User: How can a small helical binder grip exposed strands where greasy valines lie among acidic side chains that prefer water? The target is a bacterial DUF4926 domain-containing protein.

Target sequence: MTLELYQEVTLTRDLPEYELKAGDIATLVDFVPHPSGGEEGCVLEVFNAVGESLTVIVVPISTVSSLSADEILTVRSLAKAS

Starting minibinder: PRRLKSPNSPRDQRRLLSAVFAFLLENYGGERAAAGLPVDVDEIEEMAREYIRYYIAAQRRAQ

Backbone model:
């Protein structure tokens, strides 16, 4: 599995702390090295369907997956912003 | 339109700092704690701040 900067990726699990779910899409904008050689972090920017930035998060690299040719994107409605 | 729009905004930099700090605290600090090693929160905060300086410099080149 090869992740490249500025590609779209999908979440492999729910992130309830960010109100995101497995299958949600984000843009990979950078990596964060692990100080002692453990699992690296991915800096993700999350956009809504009209291209507005919602948030930036950092998650372990295992939390993301590249998109596959066998996948079709769908739309999930967000809860109202607080 | 799908890329980070403004890495220089103080609000966005603070969000990124918080996100990097949380990641390092959980995924580096947590490993140290599980191994019975000391966790230096000030050092982890400094690591996050160093990343922010690096990230801003890299984003300037991407514009």
């Amino acid at each position: 599995m090869t992740l490249e900067l500025y590609q779209e990726v999908t979440l492999t699990r729910d992130l309830p702390e960010y109100e995101l779910k497995a299958g949600d899409i984000a843009t990979l904008v950078d990596f964060v090295p692990h100080p002692s050689g453990g699992e690296e972090g991915c800096v993700l920017e999350v956009f809504n369907a009209v291209g507005e930035s919602l948030t930036v998060i950092v998650v372990p690299i295992s939390t993301v997956s590249s998109l596959s040719a066998d996948e079709i994107l769908t739309v999930r409605s967000l809860a109202k912003a607080s | 339109p799908r890329r980070l729009k403004s890495p220089n905004s103080p609000r966005d930099q603070r969000r990124l700092l918080s996100a990097v700090f949380a990641f390092l605290l959980e995924n580096y600090g947590g490993e140290r704690a599980a191994a019975g090693l000391p966790v230096d929160v000030d050092e982890i905060e400094e690591m996050a701040r160093e990343y922010i300086r690096y990230y801003i410099a890299a984003q300037r080149r991407a514009q």

Reply: It has to cover nonpolar surface while leaving charged groups access to water or a partner. All structures and binding outcomes here are computed predictions, not laboratory measurements.

User: Binder Tyr28, in the first helix, rests against target loop residues His34 and Pro35. What happens to binding with p.Tyr28Leu?

Reply: Predicted binding deteriorates. Leucine reaches both residues, but binder Asn27 loses its backbone hydrogen bond to target His34. The aromatic ring may hold this loop better.

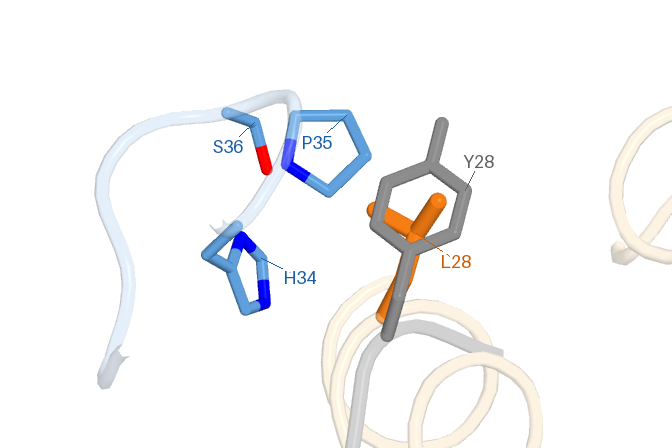
The p.Tyr28Leu edit, old side chain gray and new orange, with target His34, Pro35 and Ser36 in blue. Throughout, dashed lines are the polar contacts of just the one model drawn; only those that persist from model to model count as bonds in the text.

User: What if we replace that same ring through p.Tyr28Asp?

Reply: Predicted binding gets much weaker, and no reliable pose emerges. A short, charged side chain is probably a poor cover for the loop. Tyr28 stays.

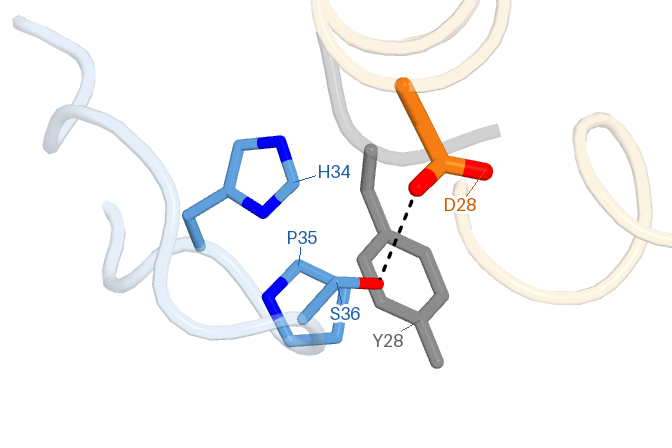
The p.Tyr28Asp edit beside target His34, Pro35 and Ser36.

User: Binder Arg3, in the opening loop, grazes target Tyr6 and Phe47. How does p.Arg3Glu alter recognition?

Reply: Modelled recognition is essentially unchanged. Glutamate finds no lasting partner, though binder Leu4 now meets target Tyr6. Charge here seems unimportant, and the edit is dropped.

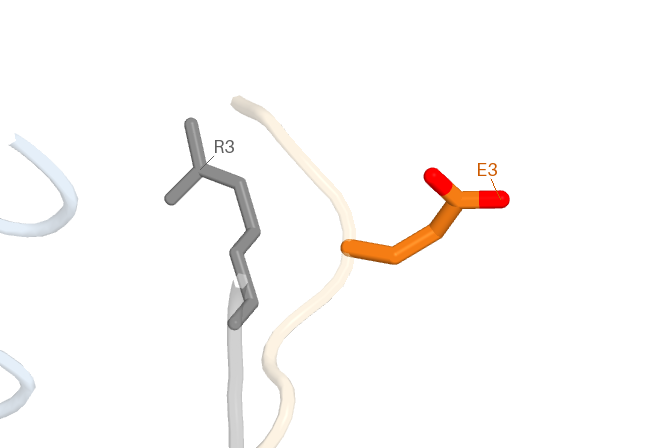
The p.Arg3Glu edit, with the old binder laid onto the new pose.

User: Neighbouring Arg2 brushes target Phe47. Does p.Arg2Lys give stronger binding than the running best?

Reply: No, predicted binding roughly matches the starting design, which stays. Lysine makes no steady contact, so that light touch probably contributes little.

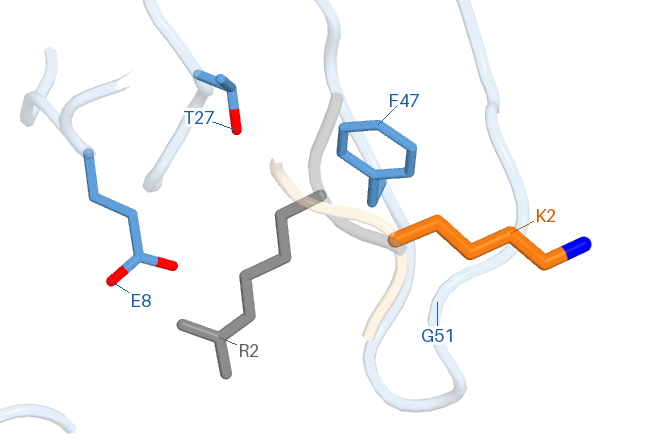
The p.Arg2Lys edit with target Glu8, Thr27, Phe47 and Gly51.

User: Binder Ala62, late in the second helix, has no stable target contact. What happens with p.Ala62Thr?

Reply: Binding is expected to stay level, so alanine remains. Threonine also lacks a partner, and a new hydrogen bond from binder Arg15 to target Thr55 brings no evident benefit.

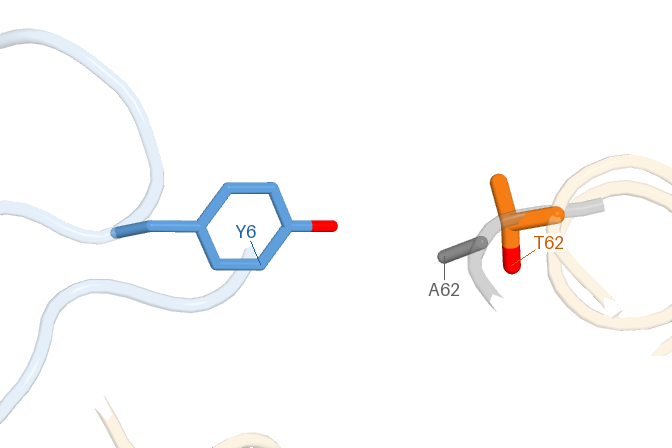
The p.Ala62Thr edit with target Tyr6.

User: Binder loop residue Lys5 has no regular target partner either. What if we go with p.Lys5Ile?

Reply: Predicted binding improves greatly, making this the running best. Isoleucine settles against target Val29 and Val56, and its branched hydrocarbon probably shields them from water better than lysine does. Binder Arg15 gains a salt bridge to target Glu45 and contact with Val56, while binder Tyr55 reaches target Val29.

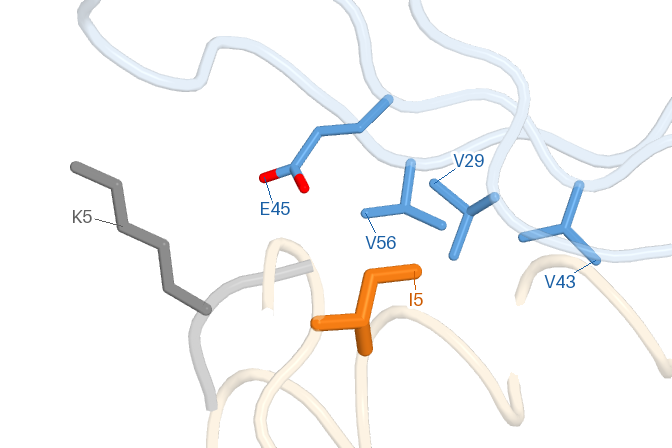
The p.Lys5Ile edit with target Val29, Val43, Glu45 and Val56, the old binder laid onto the new pose.

User: Binder Ile5 now covers those valines, Leu24 touches target Pro35, and Gln59 hydrogen-bonds to target Tyr6. How do p.Ile5Thr, p.Leu24Ala and p.Gln59Ile together alter recognition?

Reply: Modelled recognition worsens sharply, with no dependable placement of the binder. Less nonpolar cover and a lost hydrogen-bonding group could both matter, but no single edit can be blamed.

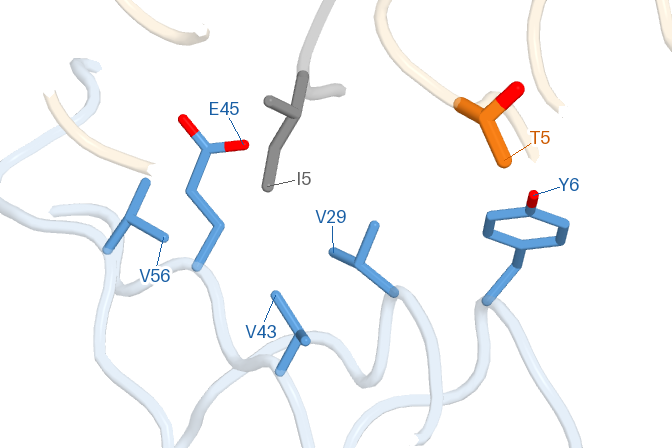
The p.Ile5Thr edit laid onto the earlier pose, with target Tyr6, Val29, Val43, Glu45 and Val56.

User: Binder Tyr51, in the second helix, hydrogen-bonds to target Asp30 and leans on Val32. Does p.Tyr51Ile strengthen binding?

Reply: No, predicted binding weakens greatly. Isoleucine keeps the valine contact but cannot bond to the aspartate, suggesting that this mixed surface needs tyrosine's reach and hydroxyl.

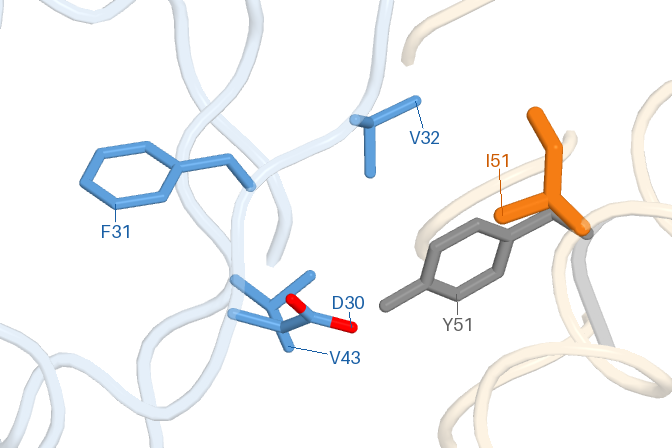
The p.Tyr51Ile edit with target Asp30, Phe31, Val32 and Val43.

User: Binder Arg15, in the first helix, pairs with target Glu45, hydrogen-bonds to Ser53 and touches Val56. What happens with p.Arg15Asn?

Reply: Predicted binding stays about level, and the edit is not kept. Asparagine holds none of those contacts, and binder Ala19 leaves target Val56. Perhaps arginine's polar bonds barely repay the cost of displacing water.

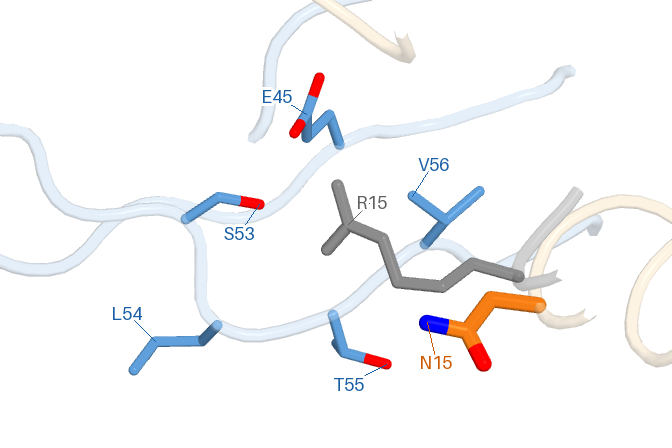
The p.Arg15Asn edit with target Glu45 and Ser53 through Val56.

User: Binder Ala22, further along that helix, just reaches target Tyr18. What if we choose p.Ala22Lys?

Reply: Little changes in the prediction. Lysine lies against the tyrosine, but restraining its flexible chain may offset the gain. Alanine stays.

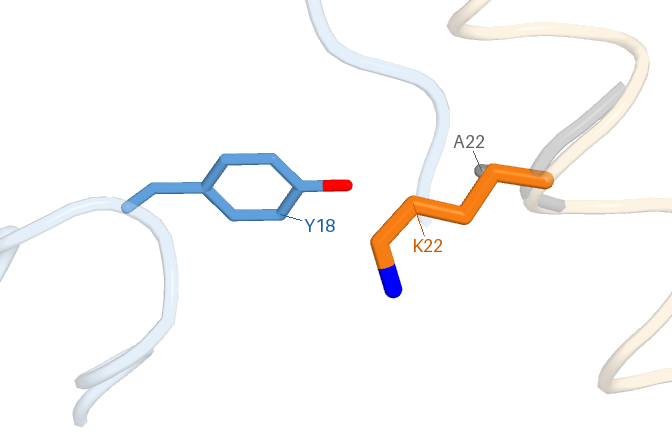
The p.Ala22Lys edit beside target Tyr18.

User: Binder Ile52, in the second helix, makes no persistent target contact. How does p.Ile52Leu alter recognition?

Reply: Predicted recognition improves, and this design becomes the running best. Leucine has no steady target partner either, so the contacts do not explain it. Its greater preference for helices is one possibility.

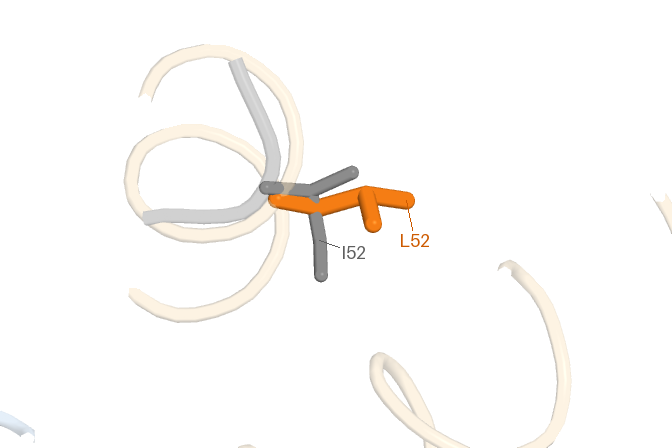
The p.Ile52Leu edit, with no target residue close enough to draw.

User: Binder Arg15 still holds its partners, Leu16 touches target Val43, and Asn27 has its backbone bond to target His34. Do p.Arg15Leu, p.Leu16Phe and p.Asn27Ser strengthen binding?

Reply: No, computed binding is far weaker. Leu15 disengages, Phe16 stays on target Val43, and Ser27 only skims target His34. Binder Ile5 and Tyr55 both leave target Val29, although binder Tyr51 gains contacts with target Phe31 and Pro33. Since position 15 tolerates asparagine, the bulkier ring or the lost loop bond may matter more, but the edits are not separated.

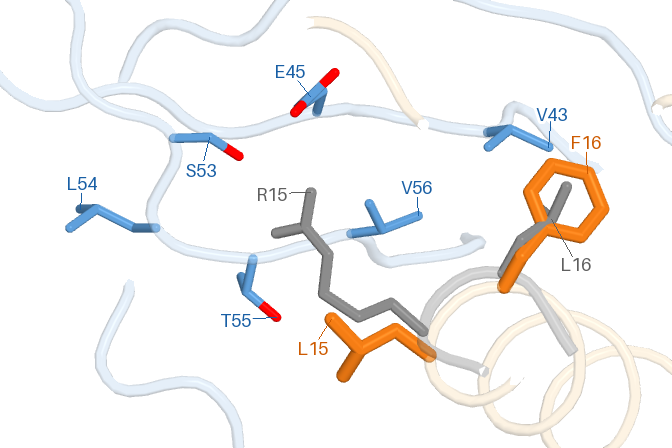
The p.Arg15Leu and p.Leu16Phe edits with target Val43, Glu45 and Ser53 through Val56.

User: In the running best, Arg3 lacks a firm contact, Leu4 touches target Tyr6 and Val29, and binder Glu31 hydrogen-bonds to target His34. What happens with p.Arg3Tyr, p.Leu4Arg and p.Glu31Gln?

Reply: Binding is predicted to stay level, so none is kept. Tyr3 takes over leucine's partners, and Gln31 preserves the histidine bond. Arg4 lies on target Phe47 and makes backbone-mediated hydrogen bonds with Glu45 and Gly51. The loop seems to exchange one workable arrangement for another.

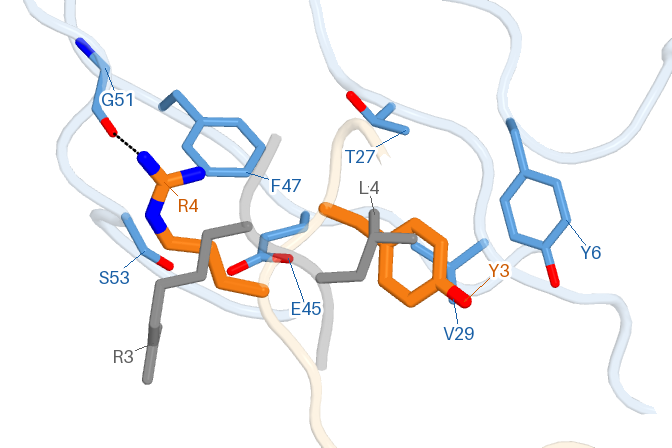
The p.Leu4Arg and p.Arg3Tyr edits with target residues including Tyr6, Val29, Glu45, Phe47 and Gly51.

User: Binder Arg3 and first-helix Ser18 lack steady target partners, while Tyr55 rests on target Val29. What if we combine p.Arg3Lys, p.Ser18Asp and p.Tyr55Trp?

Reply: Predicted binding improves, and all three enter the running best. Trp55 lies against target Asp30, Lys3 brushes target Glu45 and Phe47, and Asp18 stays unengaged. Binder Arg2 gains a salt bridge to target Glu8 and contact with Phe47, while binder Ile5 and Ala19 lose target Val56 and Val58, respectively. The larger ring may help, but so may the shifted loop.

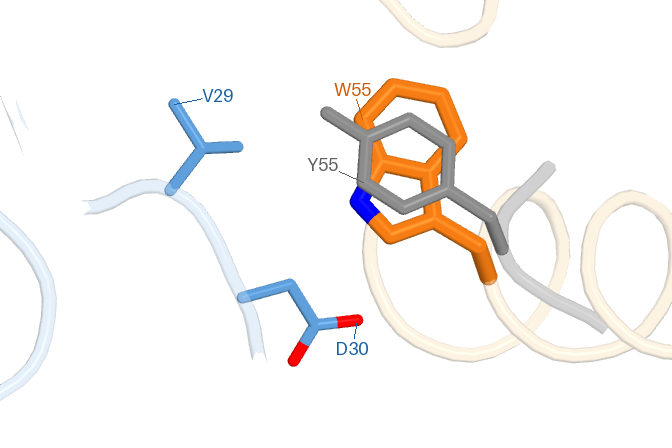
The p.Tyr55Trp edit with target Val29 and Asp30.

User: Given that light touch of binder Lys3 on target Glu45 and Phe47, how does p.Lys3Ala alter recognition?

Reply: Modelled recognition is about the same. Alanine grazes the same residues, again suggesting that this side chain matters little. Lysine stays.

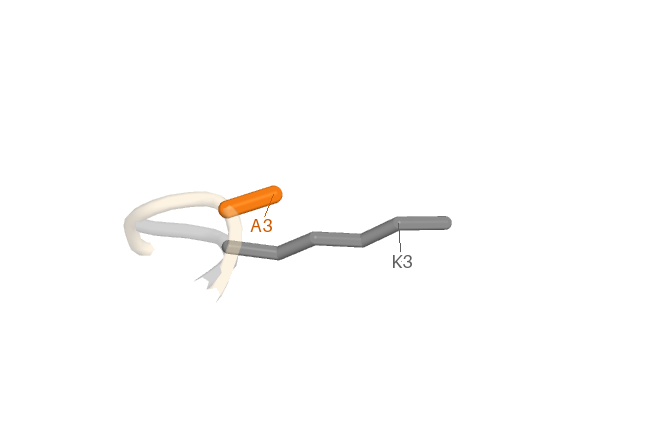
The p.Lys3Ala edit, with no target residue near enough to draw.

User: Binder Phe23, in the first helix, nestles among target Val32, Glu40, Gly41, Val58, Val59 and Pro60. Binder Arg15 retains its partners, and Glu31 skims target His34 and Ser36. Do p.Arg15Tyr, p.Phe23Val and p.Glu31Gln strengthen binding?

Reply: No, predicted binding falls steeply, leaving no trustworthy pose. Valine probably cannot fill the ring's place. Other designs tolerate Gln31 or the loss of Arg15, which points toward position 23, though Tyr15 could also interfere.

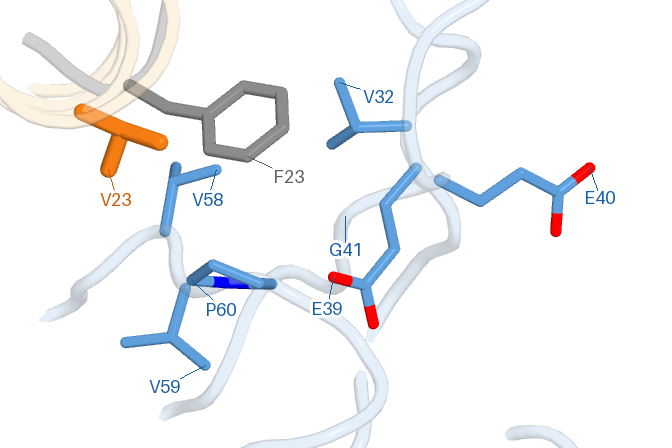
The p.Phe23Val edit with target Val32, Glu39 through Gly41, and Val58 through Pro60.

User: Binder Trp55 lies against target Asp30. What happens with p.Trp55Phe?

Reply: Predicted binding deteriorates, so tryptophan stays. Phenylalanine contacts target Val29 instead. The broader, somewhat polar indole may suit the surface by the aspartate better.

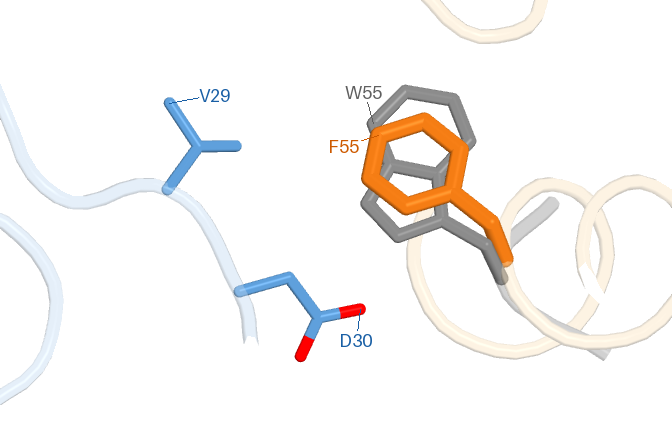
The p.Trp55Phe edit with target Val29 and Asp30.

User: Which design is best overall, and what does this target want?

Reply: The best carries p.Arg3Lys, p.Lys5Ile, p.Ser18Asp, p.Ile52Leu and p.Tyr55Trp. It is predicted to bind far better than the start, with a confidently modelled interface.

Its sequence: PRKLISPNSPRDQRRLLDAVFAFLLENYGGERAAAGLPVDVDEIEEMAREYLRYWIAAQRRAQ

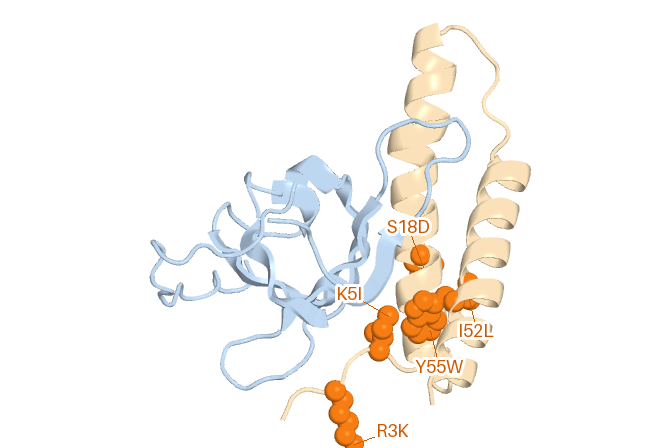
The final complex, target pale blue and binder pale orange, with side chains that differ from the start as orange spheres.

The predictions favor a nonpolar side chain at binder position 5, near target Val29, and aromatic rings along the helices: Tyr28 on target His34 and Pro35, Tyr51 bonding to target Asp30, Trp55 beside that aspartate, and probably Phe23 against target Val32 and Val58. They also prefer leucine at binder position 52, without a clear contact explanation.

Binder positions 2, 3, 15, 22 and 62 tolerate the single edits tried, even when a salt bridge disappears. The predictions argue against shrinking the interface aromatics, removing tyrosine's reach and hydroxyl at position 51, or placing a charge at position 5 or 28.